# Fitting a minibinder to an AsnC family regulator

A protein surface that combines strand and helix poses a mixed chemical problem: backbone groups need hydrogen-bond partners, hydrophobic side chains need cover, and charges need water or a polar neighbor. Such a site lies on our target, a putative AsnC family transcriptional regulator from Microlunatus.

Target sequence, possibly a single domain: MEALDRRILSLLARDGRMSYTDIGKETGLSTSAAQQRVRRLEQRGVIKGYRAVLDSARLGHFVTAFVAIKPFDPSQADDAPERLAGIEEIISCYSVAGEPSYLLKVQVETMAHLEALLARIRAEAKCSTHTTTVLSTAYENRPEIS

Starting minibinder, 78 residues: GRVRLTEAEEEVLRALARARSASDMDRVMDAHAEAWQSLLEKNAENPRKGYMNLQLSFSDDPGGNFRPSVRVRLRPVR

Predicted structure:
Amino acid sequence: MEALDRRILSLLARDGRMSYTDIGKETGLSTSAAQQRVRRLEQRGVIKGYRAVLDSARLGHFVTAFVAIKPFDPSQADDAPERLAGIEEIISCYSVAGEPSYLLKVQVETMAHLEALLARIRAEAKCSTHTTTVLSTAYENRPEIS
Amino acid sequence: GRVRLTEAEEEVLRALARARSASDMDRVMDAHAEAWQSLLEKNAENPRKGYMNLQLSFSDDPGGNFRPSVRVRLRPVR
Repeated sequence: MEALDRRILSLLARDGRMSYTDIGKETGLSTSAAQQRVRRLEQRGVIKGYRAVLDSARLGHFVTAFVAIKPFDPSQADDAPERLAGIEEIISCYSVAGEPSYLLKVQVETMAHLEALLARIRAEAKCSTHTTTVLSTAYENRPEIS
Repeated sequence: GRVRLTEAEEEVLRALARARSASDMDRVMDAHAEAWQSLLEKNAENPRKGYMNLQLSFSDDPGGNFRPSVRVRLRPVR
């Protein structure tokens, strides 16, 4: 990866709305050269997209939890991610080391909603659950590149 | 620094410990919203977590029963 492309990625990872003119100022490129490089990084899939980072509490998502799941029958096909993919409250699903198991990050409005979600997860993925609620977030979604 | 809880903060913890359902927990948190928020802020400001360790957890059994629990661990002043 070229040094200029790495620099551009670093700038955009911290400010996805940075203008091509300002990127050019930071990299020594013209506005049009900065735009061409950013467009190429997008076309190549190095930049997968842009998203707003939202405040969950202002959206009414006051309960965040991590749910560890373990299938009841390890001899069955390991398809929990596919079974759970349609549940919007599950914002992340990770396959974790050890026995076949997953760690889910969920966001819901209330403890009653969490309880209902856990019951749905158990039924749809035929698994046990162990849940740890998040009390506060010190940081997350920090830029991957500096 | 040591964390000390107000009487209101202690009451919300006792009420959560007595909660028999997720709906009961929601009612307690709503009824004691300021004290609950104050507990969350105190927990977040504890830089070592060993000074205050507020835990809100659930346990499942194979039957899928919901079993809420609340635990606060404060380190004593020495």

Every structure and outcome here is a computer prediction about the interface, with no laboratory measurement behind it. Each trial makes one mutation in the parent, the best binder so far. The starting binder cannot be placed reliably on the target.

## Glycine in place of Phe66

This mutation in the binder's second strand is predicted to be damaging. Glycine removes an aromatic ring and generally loosens strands, but neither version docks convincingly, so contacts cannot explain the result.

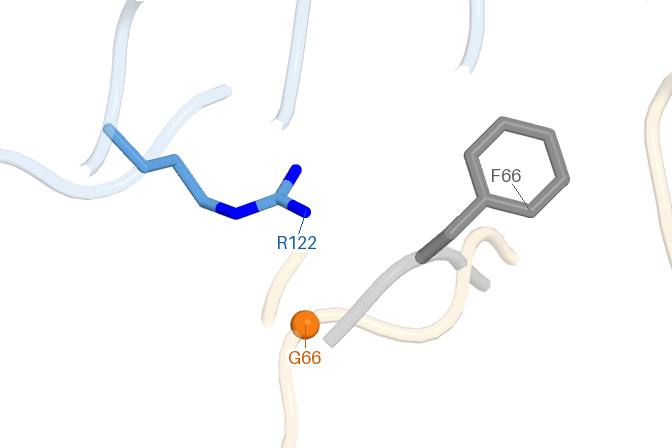
Glycine (orange) in place of Phe66 (gray), with target Arg122 (blue) and the old binder laid onto the new pose. The close-ups each come from a single predicted structure, whose polar contacts are dashed; the text follows the consensus of the predictions, so the two can differ.

## Aspartate in place of Ser59

Aspartate at this first-strand position is predicted to be advantageous. The binder now adopts a defined pose, in which Asp59 hydrogen-bonds to target His130. A carboxylate suits a histidine partner and may help align the strand. The mutation is carried forward.

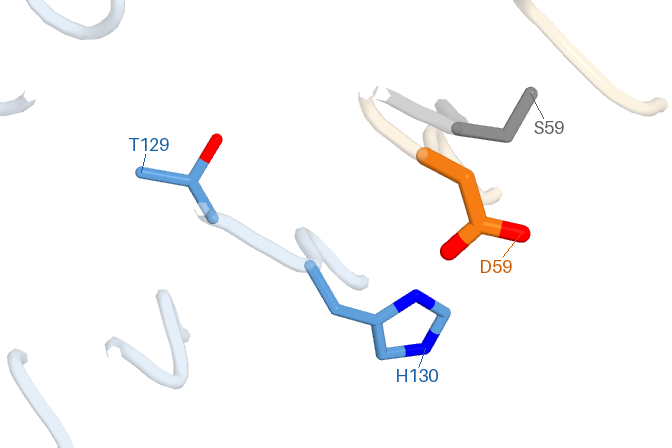
Aspartate in place of Ser59, with target Thr129 and His130.

## Glycine in place of Asp26

The prediction for this second-helix mutation is damaging. The parent's Asp26 rests against target Met111 and hydrogen-bonds to the backbone of Met111 and Ala112. With glycine the pose becomes uncertain, suggesting that this parent depends on those bonds.

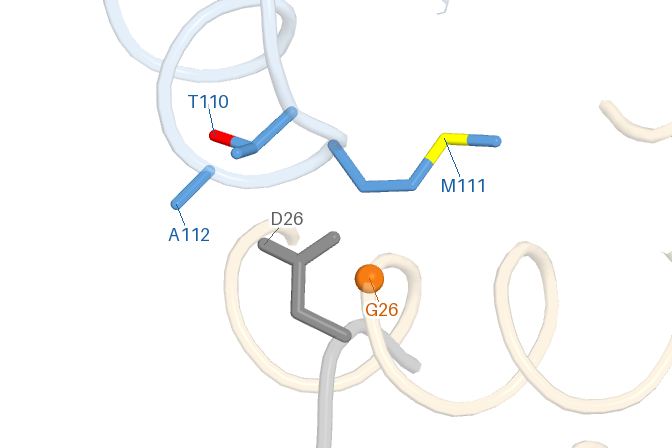
Glycine in place of Asp26, laid onto the parent's pose, with target Thr110, Met111 and Ala112.

## Glutamine in place of Asp60

This first-strand mutation is predicted to be advantageous. Asp60 forms a salt bridge with target Arg122, whereas glutamine hydrogen-bonds to that arginine and lies against it. Backbone pairing with target Thr129 persists.

Elsewhere, binder Pro62 gains contact with target Ser128, binder Ala22 leaves target Met111, and binder Asp26 loses its hydrogen bonds to the target backbone. The benefit may come from this wider adjustment. Gln60 joins Asp59 in the parent.

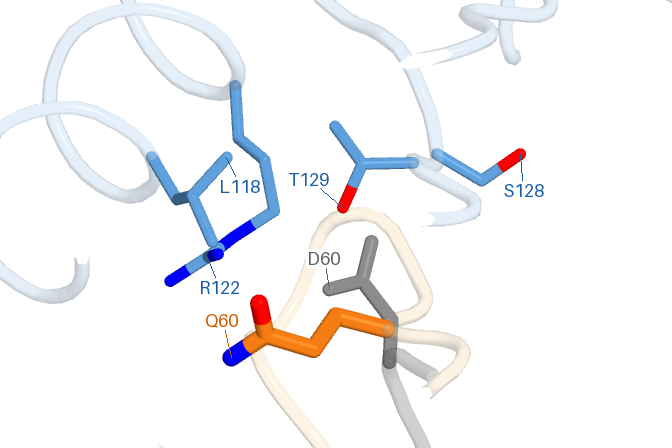
Glutamine in place of Asp60, with target Leu118, Arg122, Ser128 and Thr129.

## Glutamate in place of Asp30

Lengthening this second-helix acid is predicted to be tolerated, with no real change. Neither side chain engages the target consistently, and the charge is the same. The parent keeps Asp30.

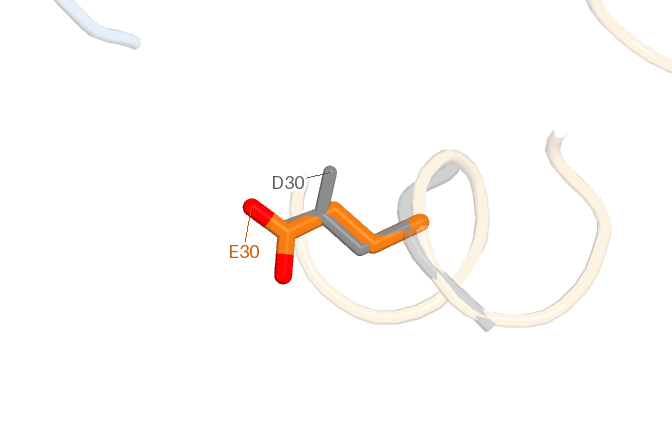
Glutamate in place of Asp30, with no target residue close enough to draw.

## Leucine in place of Phe58

Leucine here is predicted to be severely damaging. In the first strand, Phe58 presses against target Leu118 and Thr131 while pairing with the Thr131 backbone. The variant has no dependable pose, perhaps because leucine, although hydrophobic, cannot cover the same surface as the ring.

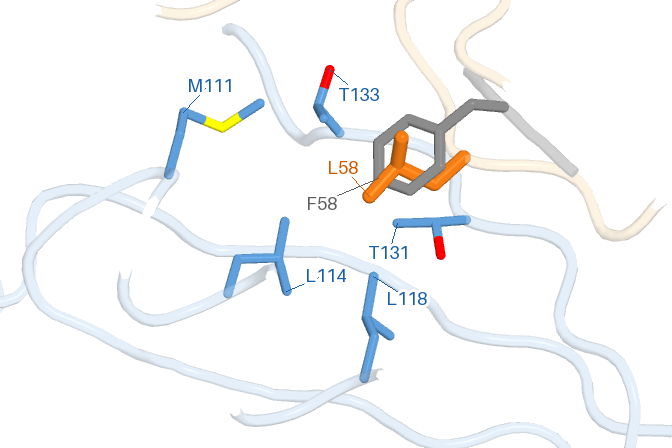
Leucine in place of Phe58, laid onto the parent's pose, with target residues including Leu118 and Thr131.

## Alanine in place of Gln55

Trimming this first-strand side chain is predicted to be damaging. Gln55 only grazes target Thr132, and alanine makes no lasting contact. So small a loss hardly explains the outcome; alanine's weak preference for strands may contribute.

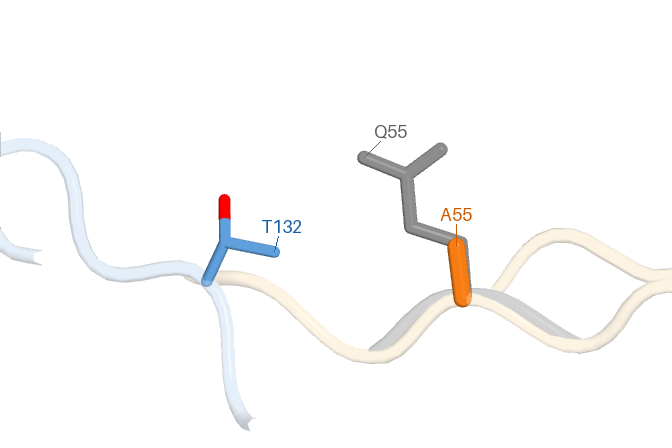
Alanine in place of Gln55, with target Thr132.

## Asparagine in place of Ser57

The predicted effect of this first-strand mutation is damaging. Ser57 sits against target Thr132. Asparagine keeps that contact and adds a hydrogen bond, while binder Ala22 regains target Met111. These gains leave the result unexplained, and show that an extra bond need not improve a design.

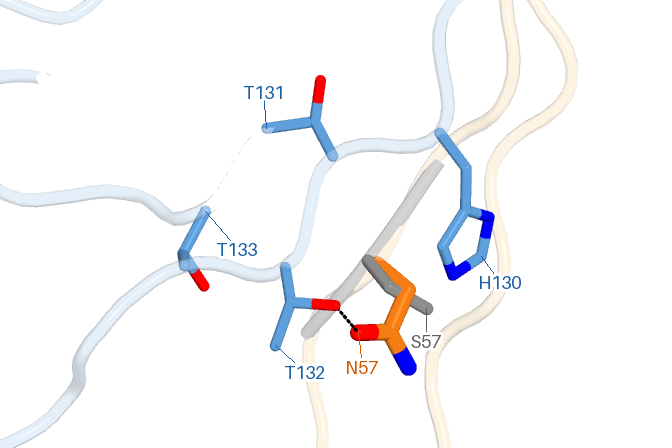
Asparagine in place of Ser57, with target His130 through Thr133.

## Asparagine in place of Ser21

This mutation in the loop before the second helix is predicted to be strongly damaging. Ser21 merely brushes target Glu115, yet asparagine leaves the binder's placement unresolved. Serine may help start the helix, or there may be little room for a larger residue.

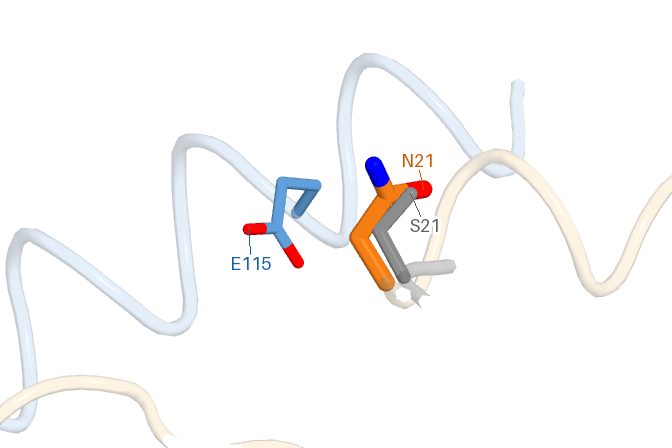
Asparagine in place of Ser21, with target Glu115.

## Glycine in place of Met25

Removing this second-helix side chain is predicted to be highly damaging. Met25 nestles against target Met111, and the variant no longer docks reliably. Lost hydrophobic contact and a more flexible helix are both plausible causes.

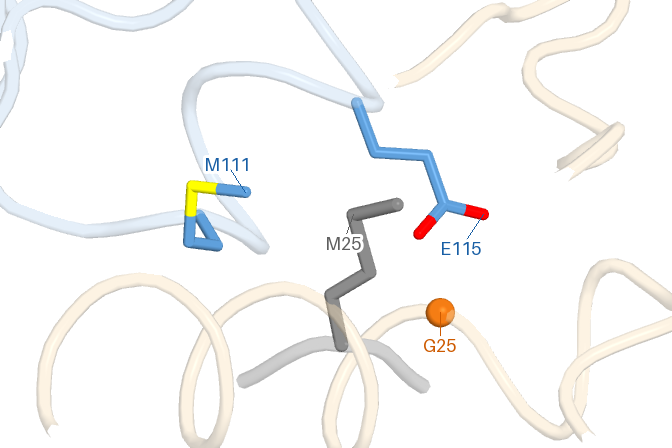
Glycine in place of Met25, laid onto the parent's pose, with target Met111 and Glu115.

## Isoleucine in place of Leu40

In the third helix, this exchange is predicted to be tolerated, leaving the design about level. Both isomers contact target Leu135, which suggests that either hydrophobic shape serves. Leu40 stays.

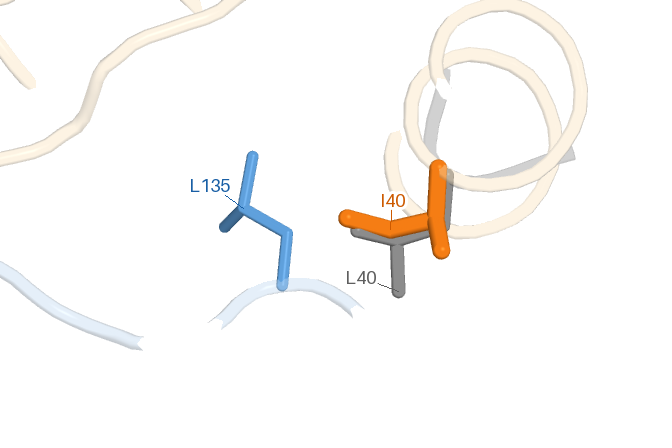
Isoleucine in place of Leu40, with target Leu135.

## Phenylalanine in place of Leu56

A ring at this first-strand position is predicted to be severely damaging. Both residues lie against target Thr133 and hydrogen-bond to it through their backbones, so the contacts offer no explanation. The extra bulk might strain the binder's own packing.

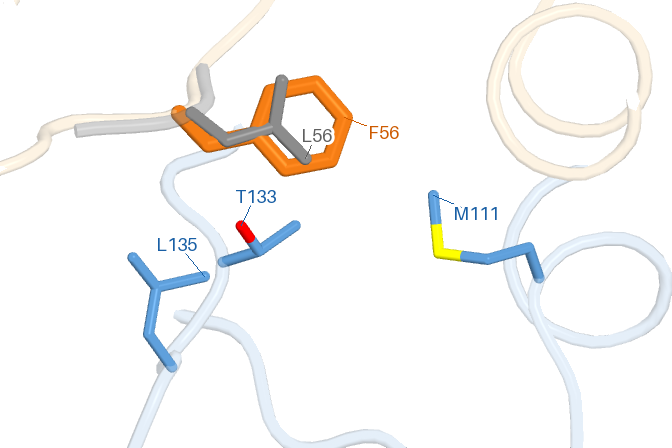
Phenylalanine in place of Leu56, with target Met111, Thr133 and Leu135.

## Glutamate in place of Ala22

This second-helix mutation is predicted to be very damaging. Ala22 sits against target Glu115, and with glutamate no trustworthy pose emerges. Placing one negative charge beside another probably causes repulsion.

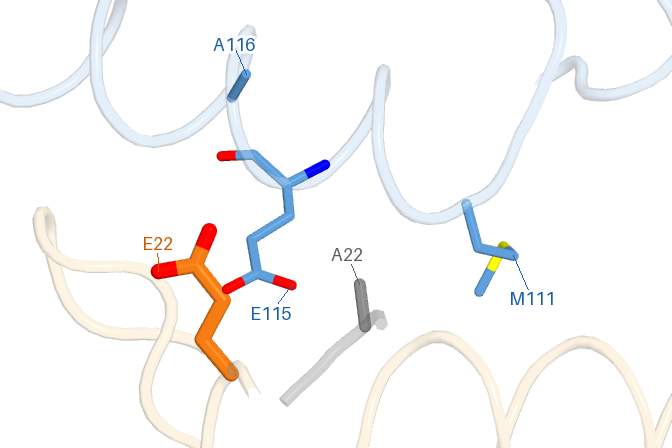
Glutamate in place of Ala22, laid onto the parent's pose, with target Met111, Glu115 and Ala116.

## Isoleucine in place of Phe58

Isoleucine is predicted to be strongly damaging here. The ring that meets target Leu118 and Thr131 is gone, and docking becomes uncertain. Isoleucine favors strands yet fails as leucine does, pointing to a need for phenylalanine's size or flat shape.

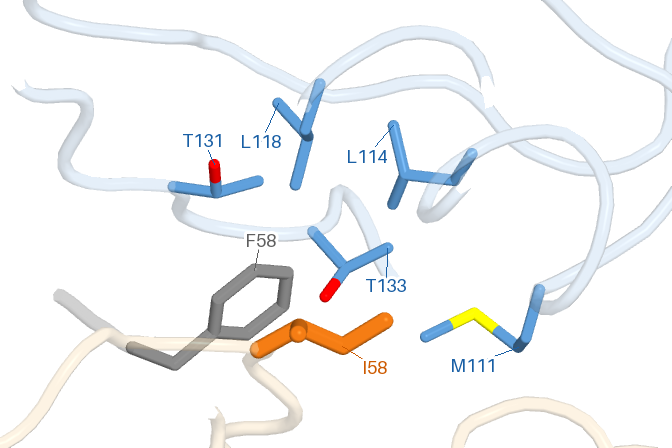
Isoleucine in place of Phe58, with target residues including Leu118 and Thr131.

## Glycine in place of Asp26, with Gln60 present

In the current parent, this mutation is predicted to be strongly advantageous. Asp26 leans on target Met111, while glycine only skims it, and binder Ser23 gains contact with target Ala112.

The same mutation is damaging in the earlier parent, which differs only at position 60. With Gln60, Asp26 has already lost its hydrogen bonds to the target, so removing it may relieve an unpartnered charge and let the helix settle. A rejected mutation can deserve another trial once its surroundings change. Gly26 is carried forward.

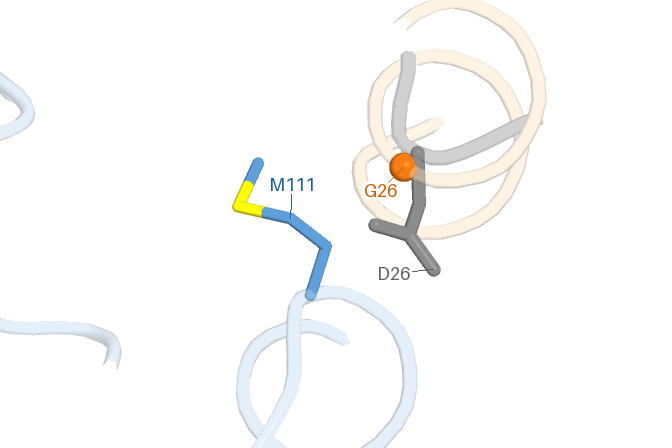
Glycine in place of Asp26, with target Met111.

## Valine in place of Ala22

Valine is predicted to be tolerated, without net gain. It retains alanine's contact with target Glu115, adds a backbone hydrogen bond to it, and reaches target Met111 and Leu114. Binder Ser23 loses target Ala112, possibly offsetting those additions. Modest uncharged bulk appears to fit, but the parent keeps Ala22.

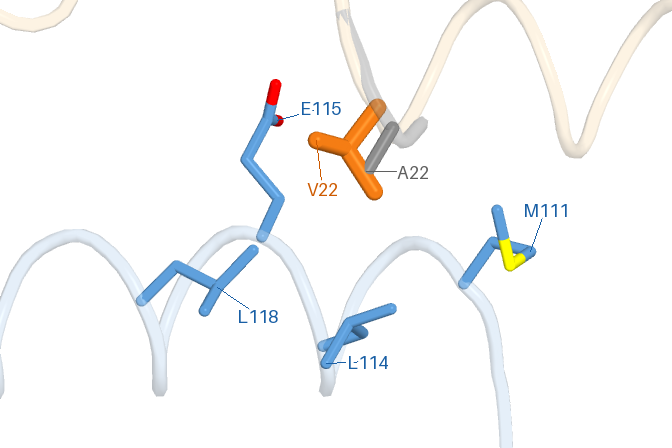
Valine in place of Ala22, with target Met111, Leu114, Glu115 and Leu118.

## Glutamate in place of Asp24

This second-helix mutation is predicted to be tolerated and essentially neutral. Neither acid has a persistent partner on the target, and Asp24 remains.

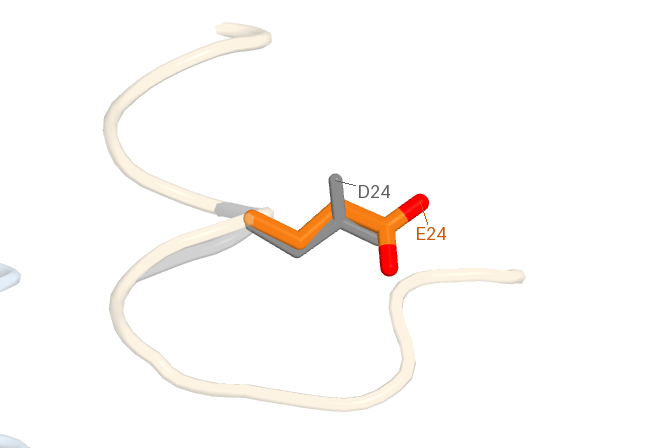
Glutamate in place of Asp24, with no target residue within drawing range.

## Glutamate in place of Asp30, with Gly26 present

Once again, the longer acid is predicted to be tolerated, making little difference. Position 30 still forms no stable target contact with either residue, and the parent is unchanged.

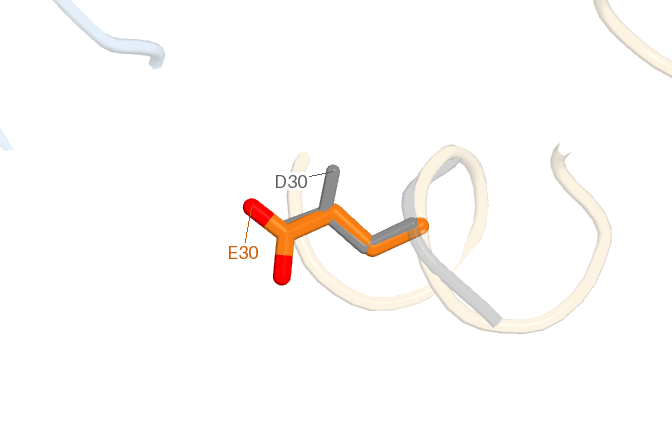
Glutamate in place of Asp30, with no target residue near enough to show.

## Leucine in place of Glu10

Trading charge for hydrocarbon in the first helix is predicted to be tolerated, with no clear effect. Neither residue maintains contact with the target, which probably explains the indifference. Glu10 is retained.

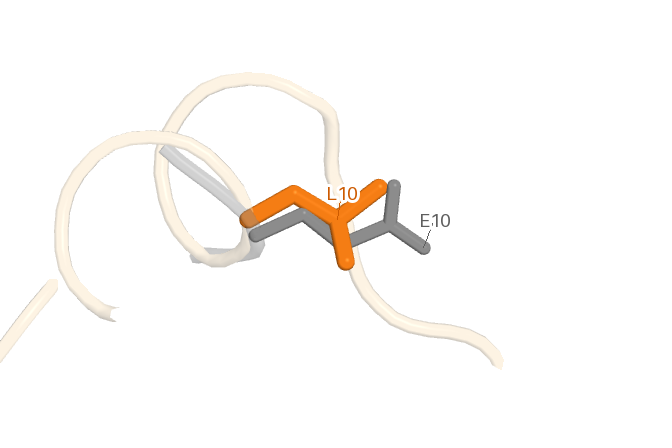
Leucine in place of Glu10, too far from the target for its residues to be drawn.

## Gly26, Asp59 and Gln60 together

The best design carries glycine in place of Asp26, aspartate in place of Ser59 and glutamine in place of Asp60. Together they are predicted to be strongly advantageous over the start, and the interface is modelled with confidence.

Final sequence: GRVRLTEAEEEVLRALARARSASDMGRVMDAHAEAWQSLLEKNAENPRKGYMNLQLSFDQDPGGNFRPSVRVRLRPVR

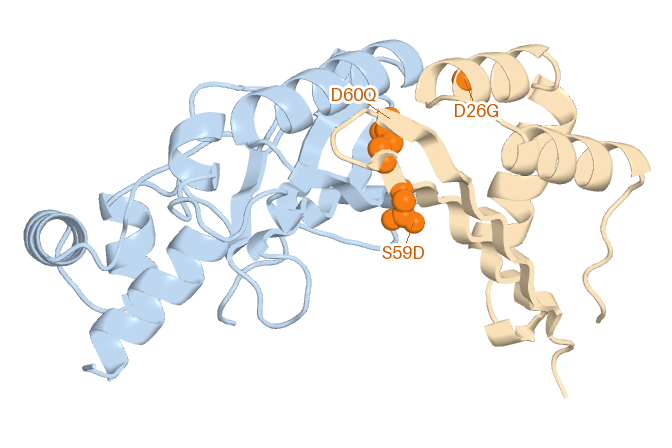
The final complex, with the target pale blue, the binder pale orange and side chains that differ from the start as orange spheres.

## What this target wants from a binder

The predictions favor a binder strand whose backbone at positions 56, 58 and 60 pairs with target Thr133, Thr131 and Thr129, respectively. They prefer leucine at 56, a small serine at 57 against target Thr132, and an aromatic ring at 58 against target Leu118. Polar partners follow, with aspartate at 59 for target His130 and glutamine at 60 for target Arg122.

Nonpolar contacts flank this strand. Binder Pro62 meets target Phe72, Cys127 and Ser128, while binder Trp36, Leu40 and Leu54 gather around target Leu135. Of these, only position 40 is tested, and it also accepts isoleucine.

In the second helix, binder Met25 and Met29 cover target Met111, and binder Ser23 hydrogen-bonds to target Glu115. The predictions favor a small uncharged residue at 22 and, once Gln60 is present, glycine at 26.

They disfavor an acid at 22, leucine or isoleucine at 58, phenylalanine at 56, asparagine at 21 or 57, and stripping back Met25, Gln55 or, in the starting binder, Phe66. The mutations tried away from the interface, at 10, 24 and 30, offer no predicted gain.